Side-chain substitutions in an antibody Fv against a Streptomyces DUF7848 protein

The Fv covers a mixed surface on a DUF7848 domain-containing protein from Streptomyces: strands bearing hydrophobic side chains and glutamates, an acidic loop, and the edge of a helix. All structures and binding effects here are model predictions, and experiments might show otherwise.

Target: MPLPEPPRPPGWAFVEDASDSPAVHETECTTCGEGPEPTVSQDVAVRQLWCAEHAARTGHTGFLALRVGLLRAVAVDGVPH

Starting Fv: VH: QVQLTESGPGLVAPSQSLSITCTVSGFSLADYRFHWVRQPPGKGLEWLVVIRVDGSTSYNSALKSRLSISKDNSKSQVFLKMNSLQTDDTAMYYCARGKNMNYWGQGTTLTVSS VL: DIELTQSPATLSVTPGDSVSLSCRASQSVYARLHWYQQKSHESPRLLIKYVFLLHSGIPSRFSGSGSGTDFTLSINSVETEDFGMYFCQQNDEGSLTFGGGTKLEIK

Folding the sequences together gives this model.
């Protein structure tokens, strides 16, 4: 049973911090463990094409989609800390 | 049903070449990438090489000059060759399938000794 | 080359103890860090992939954490079948490296 998502603290918003480290994407077939090469997996359209071609070749239709990104909490105007 | 089985010469003399074969069953070899990994007795795992679906390869940089990998899709076999064997090449040699090596063979032992 | 340093080299515990095994990378590997278990006289098996995702069939007492350069494998309440070697592994741009391993042994 999955855990509930944690509550967000009041007065904060979360923005993606992609300045020097853009989000990293990984894709992997859940049946056999294959996946696209890292350079191919960085574009969503290219990753989806790889998955479609893999499914056509193998019959495997399940894929892990992992995204690792950095967040920064920022204070919002007019909200107490 | 997915099986990987390594086979090789067992014992070879120094300076000779190693040729080992990974024979697979239960799936089409052409659809997956394969790795070779070795483990000296009582020591850790050392990755050697990968061959990808498209035939491209990457090698452990320290061993690249002595290694080659190839495959024959019609025979369901992946091959490792290593030249100029020394006694410290004595190890268990495994083949493994997939991006995150989620299937492994049982390994084949190579002893390099005079 | 990315080096993975595992510590401790050996961890002696009693069944029922909870333990943590460390893996440190020489540079960021993001979330491309995986864990393998190898029992005596067996082939390695994949335990955790992408830091925290349990491979199919792996008991929930295993968990992973960390990011970037510092990673931890945790075993909540060690069982007798858990004794053996544990290796971390990174996979970046066609280069693969294993850590030196941690031996988990019975006290």
């Amino acid at each position: 049973m999955p855990l509930p998502e944690p509550p967000r603290p009041p007065g904060w918003a979360f923005v993606e911090d992609a300045s020097d480290s853009p989000a990293v994407h990984e894709t992997e077939c859940t049946t056999c463990g294959e996946g696209p090469e890292p350079t191919v997996s960085q574009d969503v359209a290219v990753r989806q094409l790889w998955c479609a071609e893999h499914a056509a070749r193998t019959g495997h239709t399940g894929f892990l989609a992992l995204r690792v990104g950095l967040l920064r909490a920022v204070a919002v105007d007019g909200v107490p800390h | 049903q997915v099986q990987l089985t390594e086979s090789g010469p067992g014992l070879v003399a120094p300076s000779q070449s190693l040729s080992i074969t990974c024979t697979v069953s239960g799936f089409s070899l052409a659809d997956y990438r394969f790795h070779w990994v070795r483990q000296p007795p009582g020591k850790g795992l050392e990755w050697l090489v990968v061959i990808r679906v498209d035939g491209s390869t990457s090698y452990n940089s320290a061993l690249k000059s002595r290694l080659s990998i190839s495959k024959d899709n019609s025979k369901s076999q992946v091959f490792l060759k290593m030249n100029s064997l020394q006694t410290d090449d004595t190890a268990m040699y495994y083949c493994a399938r997939g991006k995150n090596m989620n299937y492994w063979g049982q390994g084949t032992t190579l002893t390099v000794s005079s | 080359d990315i080096e993975l340093t595992q510590s401790p080299a050996t961890l002696s515990v009693t069944p029922g103890d909870s333990v943590s095994l460390s893996c440190r990378a020489s540079q960021s590997v993001y979330a491309r860090l995986h864990w393998y278990q190898q029992k005596s006289h067996e082939s390695p098996r994949l335990l955790i992939k992408y830091v925290f995702l349990l491979h199919s069939g792996i008991p929930s007492r295993f968990s992973g954490s960390g990011s970037g350069t510092d990673f931890t494998l945790s075993i909540n309440s060690v069982e007798t079948e858990d004794f053996g070697m544990y290796f971390c592994q990174q996979n970046d741009e066609g280069s693969l490296t294993f850590g030196g391993g941690t031996k988990l042994e019975i006290k």

Binder residues are labelled VH or VL and numbered sequentially along each chain, not by an antibody convention. Unlabelled residues belong to the target. Each mutant is made from, and compared with, the best design so far, called the incumbent.

1. VL Tyr30Glu replaces a CDR-L1 ring that rests on Val24. Predicted binding is about the same, and the starting design stays. Glutamate also lies against Val24, which suggests that this contact does not require a ring.

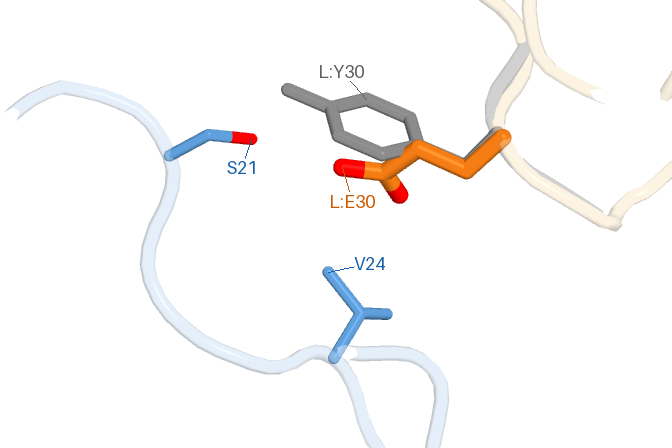
VL Tyr30Glu near Ser21 and Val24, with the old side chain gray, the new one orange and target residues blue. Throughout, dashed lines are the polar contacts of just the one model drawn; the discussion ignores those that don't recur across predictions.

2. VH Met101Leu + VL Ala31Leu changes a methionine with no stable target contact and an alanine that grazes Val68. The mutant is about as likely to bind, by the model, and is set aside. Its placement on the target is uncertain, so neither leucine's contacts can be interpreted.

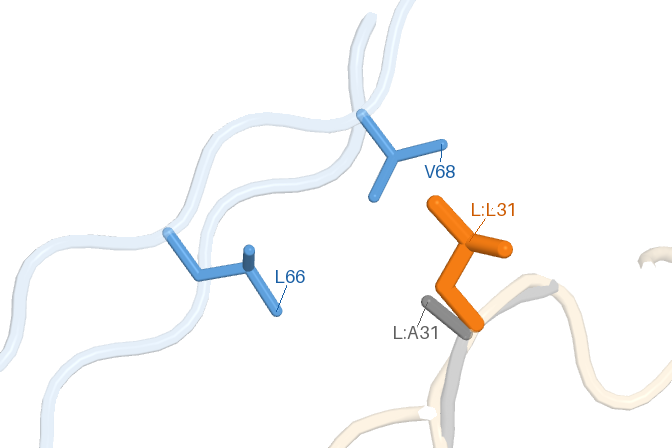
VL Ala31Leu near Leu66 and Val68, with the mutant laid onto the earlier design's pose.

3. In VH Gly98Ala + VL Ala31Phe + VL Arg32Tyr, the glycine and alanine originally brush Glu34 and Val68, respectively, and the arginine forms a salt bridge with Glu26. The mutant is predicted to bind far more tightly and becomes the incumbent. VL Phe31 spreads over Ser21, Val24, Val68, Gly69 and Leu70. VL Tyr32 lies against Val24, Glu26 and Pro38 and hydrogen-bonds to Glu26 and Gln42. VH Ala98 packs against Glu34, and VL Phe52 reaches Val68, although VL Tyr50 loses its hydrogen bond to Glu28. Burial of hydrophobic surface plausibly drives the gain, but no single substitution can be credited.

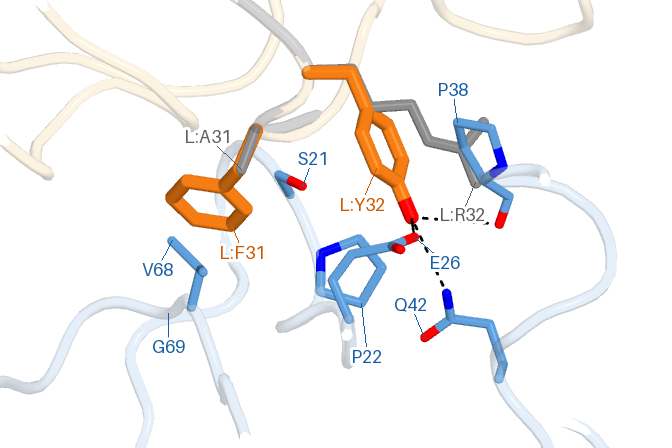
VL Arg32Tyr and VL Ala31Phe among Ser21, Glu26, Pro38, Gln42 and Val68, with the old binder laid onto the new pose.

4. VH Ala98Thr + VL Phe31His alters the alanine against Glu34 and the ring on the patch around Val24 and Val68. The pair is predicted to weaken binding and is dropped. Threonine still meets Glu34, but histidine misses Leu70, and VL Tyr32 trades its Gln42 hydrogen bond for one to the Thr39 backbone. A smaller, more polar ring may suit this patch poorly, though threonine could share the blame.

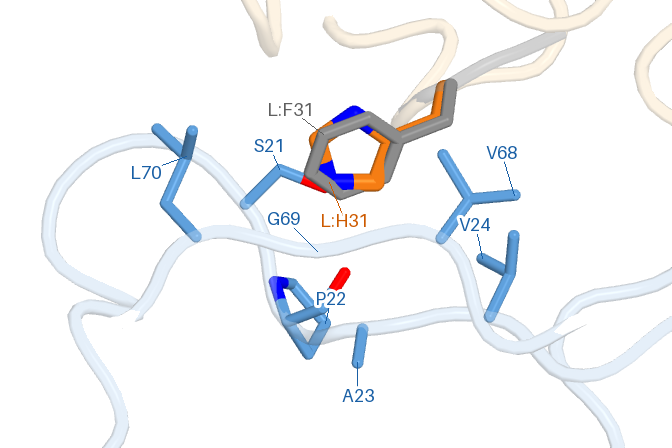
VL Phe31His beside Ser21, Val24, Val68 and Leu70.

5. VL Phe52Leu changes only the CDR-L2 ring that contacts Val68. The mutant is predicted to bind worse, so phenylalanine stays. Leucine scarcely reaches Val68, suggesting that nonpolar character is insufficient here without the ring's length and breadth.

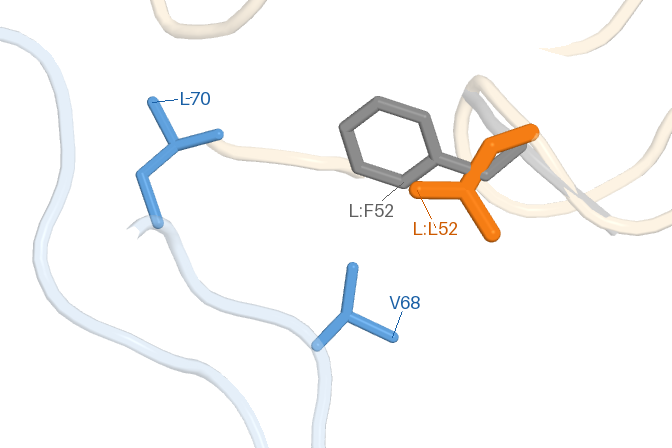
VL Phe52Leu near Val68 and Leu70.

6. VH Arg33Pro + VH Asn100His + VL Tyr30Leu makes changes in both chains. The arginine forms salt bridges with Glu34 and Glu37 and hydrogen bonds with Glu34 and Gly35, the asparagine bonds to Glu28, and the tyrosine touches Pro22. This mutant is less likely to bind, by the model, and is discarded. Histidine keeps the Glu28 bond, and leucine covers Pro22 and Val24, but proline merely rests against Glu34. With no backbone NH or polar side chain to offer the acidic loop, proline is the likeliest cause.

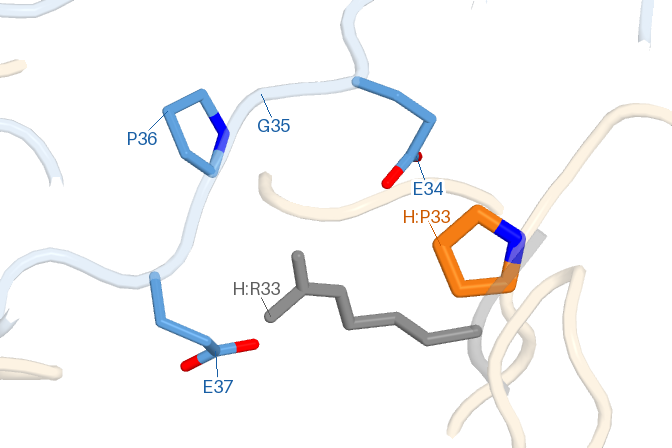
VH Arg33Pro beside Glu34, Gly35, Pro36 and Glu37.

7. VH Asp31Ile + VL Tyr32His + VL Leu53Asn replaces an aspartate paired with Arg57, the tyrosine bonded to Glu26 and Gln42, and a leucine against Leu66. Predicted binding is weaker, and the incumbent stands. Isoleucine touches Thr58 but loses Arg57, histidine keeps Glu26 but loses Gln42, and asparagine hardly meets Leu66. VH Lys99 also gives up its salt bridge with Glu26. Any of these losses could contribute.

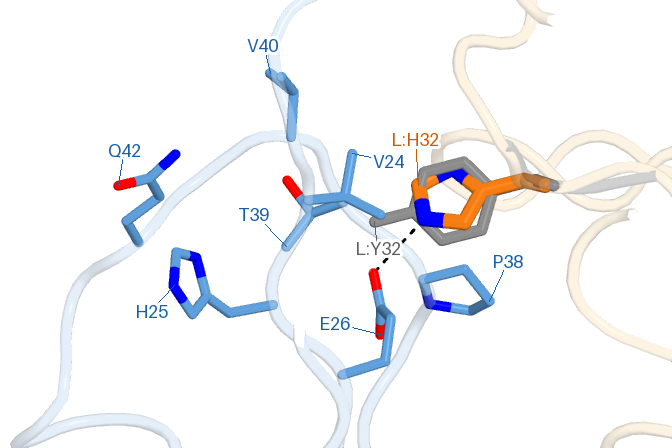
VL Tyr32His among Val24, Glu26, Pro38, Thr39 and Gln42.

8. VH Tyr32Arg + VL Asp92Ser exchanges a ring lying on Cys32 and Glu34 and an aspartate that skims Thr39. The mutant is predicted to bind better, and both substitutions are carried forward. Arginine contacts the same residues as the ring, while serine just brushes Pro38. Nearby, VH Lys99 gains a backbone hydrogen bond to Glu34, and VH Ala98 shifts to Gly33. Shedding a negative charge near an acidic surface, or removing a bulky ring, may help; the two effects are not separated.

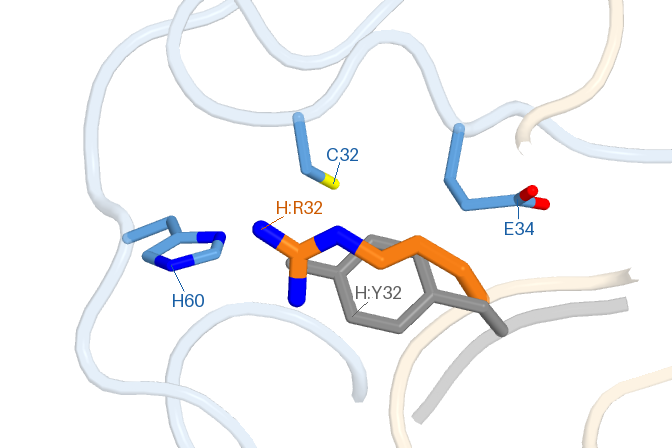
VH Tyr32Arg near Cys32, Glu34 and His60.

9. VL Phe31Leu + VL Tyr50Asn replaces the ring spanning Ser21 to Leu70 and the ring lying across Glu26, Leu66 and Val68. The combination is predicted to weaken binding greatly and is rejected. Leucine misses Gly69 and Leu70, and asparagine retains only Glu26. Together they probably leave too much of the hydrophobic strand surface uncovered.

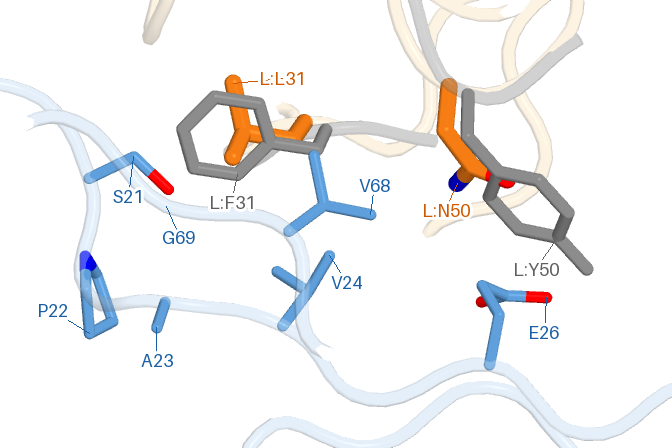
VL Phe31Leu and VL Tyr50Asn near Ser21, Val24, Glu26 and Val68.

10. VH Asp31Glu + VL Tyr32Pro + VL Tyr50Leu changes the partner of Arg57 and Thr58, along with both tyrosines that contact Glu26. By the model, the mutant is far less likely to bind, and it goes no further. Glutamate preserves the Arg57 salt bridge, so suspicion falls on VL. There, proline touches only Pro38, forfeiting the tyrosine's hydrogen bonds, and leucine falls short of Leu66 and Val68.

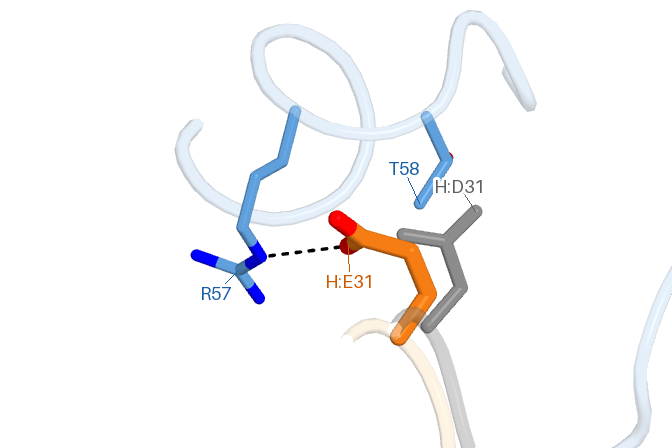
VH Asp31Glu beside Arg57 and Thr58.

11. VH Arg52Met + VL Tyr30Phe + VL Tyr50Phe alters an arginine paired with Glu37, a tyrosine on Pro22 and Val24, and the tyrosine over Glu26, Leu66 and Val68. Predicted binding hardly changes, and the incumbent remains. Methionine only grazes Glu37, VL Phe30 keeps Pro22, and VL Phe50 keeps Glu26 and Leu66. Unless opposing effects cancel, the salt bridge is dispensable and the ring at VL 50 matters more than its hydroxyl.

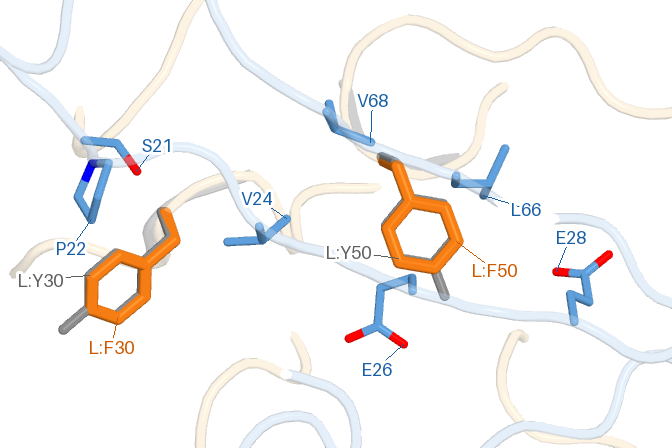
VL Tyr50Phe and VL Tyr30Phe near Pro22, Val24, Glu26, Leu66 and Val68.

12. VH Asp31Gly + VH Arg33Asn + VL Tyr30His replaces the aspartate paired with Arg57, the arginine paired with Glu34 and Glu37, and the tyrosine on Pro22 and Val24. The mutant is predicted to bind about equally well and is not adopted. Glycine makes a backbone hydrogen bond to His54, asparagine bonds to Glu37 and, through its backbone, to Glu34, and histidine bonds to Ser21. Neutral hydrogen bonds appear able to stand in for these salt bridges.

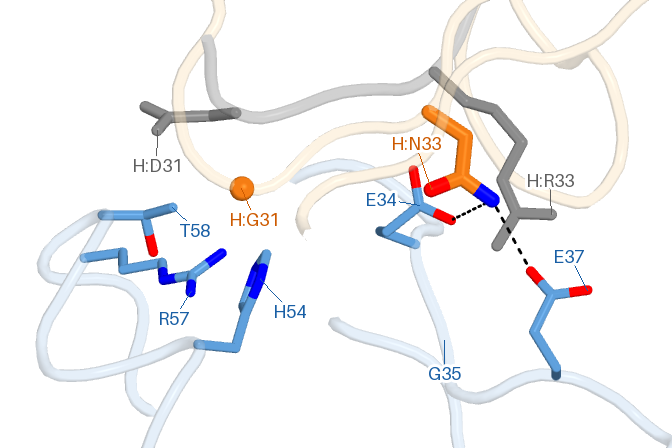
VH Arg33Asn and VH Asp31Gly near Glu34, Glu37, His54 and Arg57.

13. VH Arg33Gln changes that same arginine alone, with its links to Glu34, Gly35 and Glu37. Predicted binding is again similar, so arginine stays. Glutamine holds Glu34 through both backbone and side chain. Taken with the asparagine and proline mutants, this suggests that the position needs hydrogen bonding more than charge.

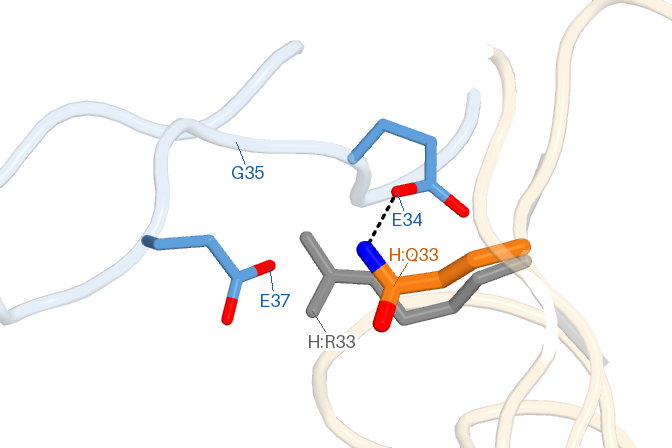
VH Arg33Gln beside Glu34, Gly35 and Glu37.

14. VH Arg32Val shortens the side chain lying on Cys32 and Glu34. It is predicted to strengthen binding, and the mutant becomes the incumbent. Valine keeps both contacts while its neighbors adjust: VH Ala30 makes a backbone hydrogen bond to Arg57, VH Val53 meets Arg57, and VH Asp31 gains His60. The VH Asp31 salt bridge and the VH Arg33 backbone bond to Glu34 are lost. Positive charge is evidently unnecessary here, and a compact side chain may let CDR-H1 settle better against the helix.

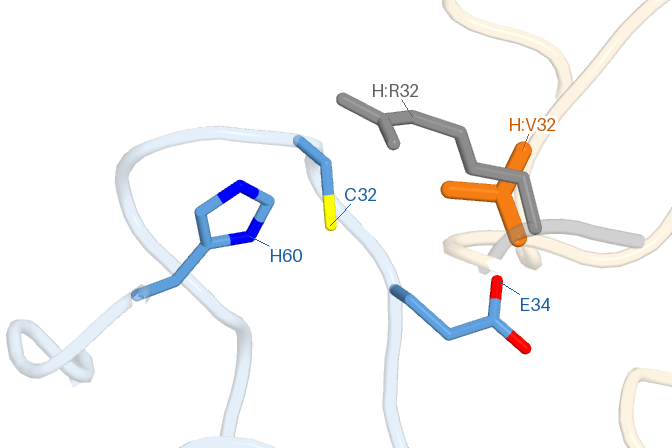
VH Arg32Val near Cys32, Glu34 and His60.

15. VL Phe31Val changes only the ring that now covers Ser21, Ala23, Val24, Val68, Gly69 and Leu70. The mutant is predicted to bind more weakly and is not kept. Valine reaches just Val24 and Val68, and VL Tyr50 slips off Val68. This isolated change supports the inference from histidine and leucine that the patch favors a broad hydrophobic ring.

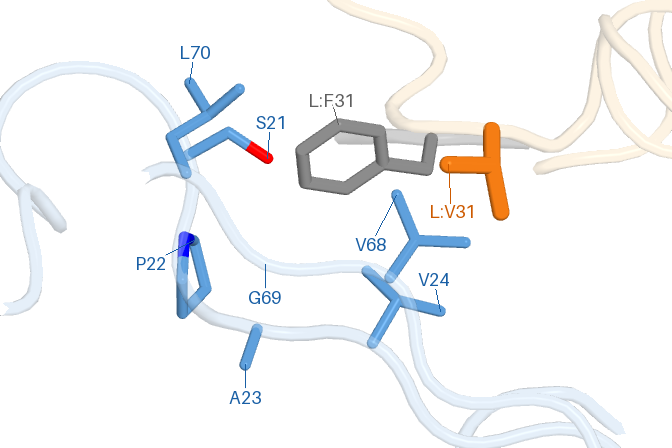
VL Phe31Val among Ser21, Ala23, Val24, Val68 and Leu70.

16. VL Tyr32Gly + VL Ser92Pro replaces the tyrosine that spans Val24, Glu26, Pro38 and Gln42 and the serine that brushes Pro38. The mutant is predicted to bind far worse, and the incumbent holds. Neither new residue makes a lasting target contact. Losing the tyrosine's packing and hydrogen bonds is the probable cause, although proline may also distort CDR-L3.

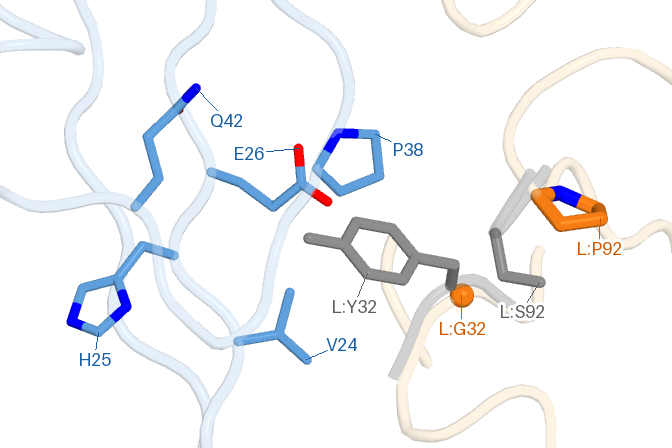
VL Tyr32Gly near Val24, Glu26, Pro38 and Gln42.

The best design overall is mutant 14, which carries VH Tyr32Val + VH Gly98Ala + VL Ala31Phe + VL Arg32Tyr + VL Asp92Ser. It is predicted to bind far better than the starting Fv, and its interface is modelled with confidence.

Final Fv: VH: QVQLTESGPGLVAPSQSLSITCTVSGFSLADVRFHWVRQPPGKGLEWLVVIRVDGSTSYNSALKSRLSISKDNSKSQVFLKMNSLQTDDTAMYYCARAKNMNYWGQGTTLTVSS VL: DIELTQSPATLSVTPGDSVSLSCRASQSVYFYLHWYQQKSHESPRLLIKYVFLLHSGIPSRFSGSGSGTDFTLSINSVETEDFGMYFCQQNSEGSLTFGGGTKLEIK

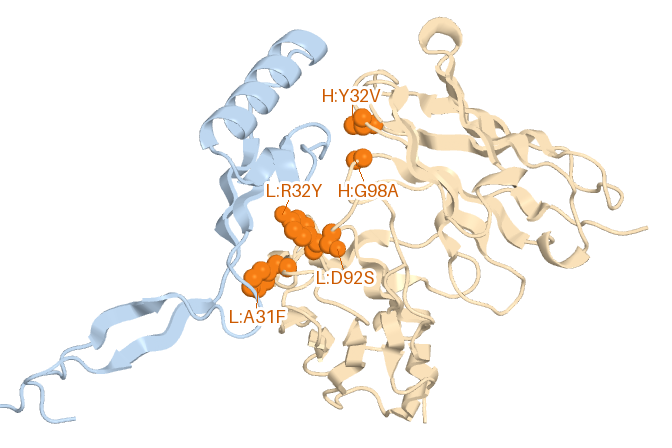
The final complex, with the target pale blue, the binder pale orange and side chains that differ from the start as orange spheres.

The predictions favor aromatic cover from VL on the target's strands: phenylalanine at VL 31 over Val24, Val68 and Leu70, tyrosine at VL 32 to pack against Pro38 and bond to Glu26 and Gln42, and rings at VL 50 and VL 52 against Leu66 and Val68. At the acidic loop, they favor compact valine at VH 32 and a hydrogen-bonding residue, charged or neutral, at VH 33. VH Lys99 and VL Lys49 pair with Glu26 and Glu28 in the final model, but neither is tested by substitution. VL 30 tolerates varied side chains, and the salt bridges from VH 31 and VH 52 appear optional. The changes to avoid are smaller or non-aromatic replacements for the rings at VL 31, 32, 50 and 52, and probably proline at VH 33.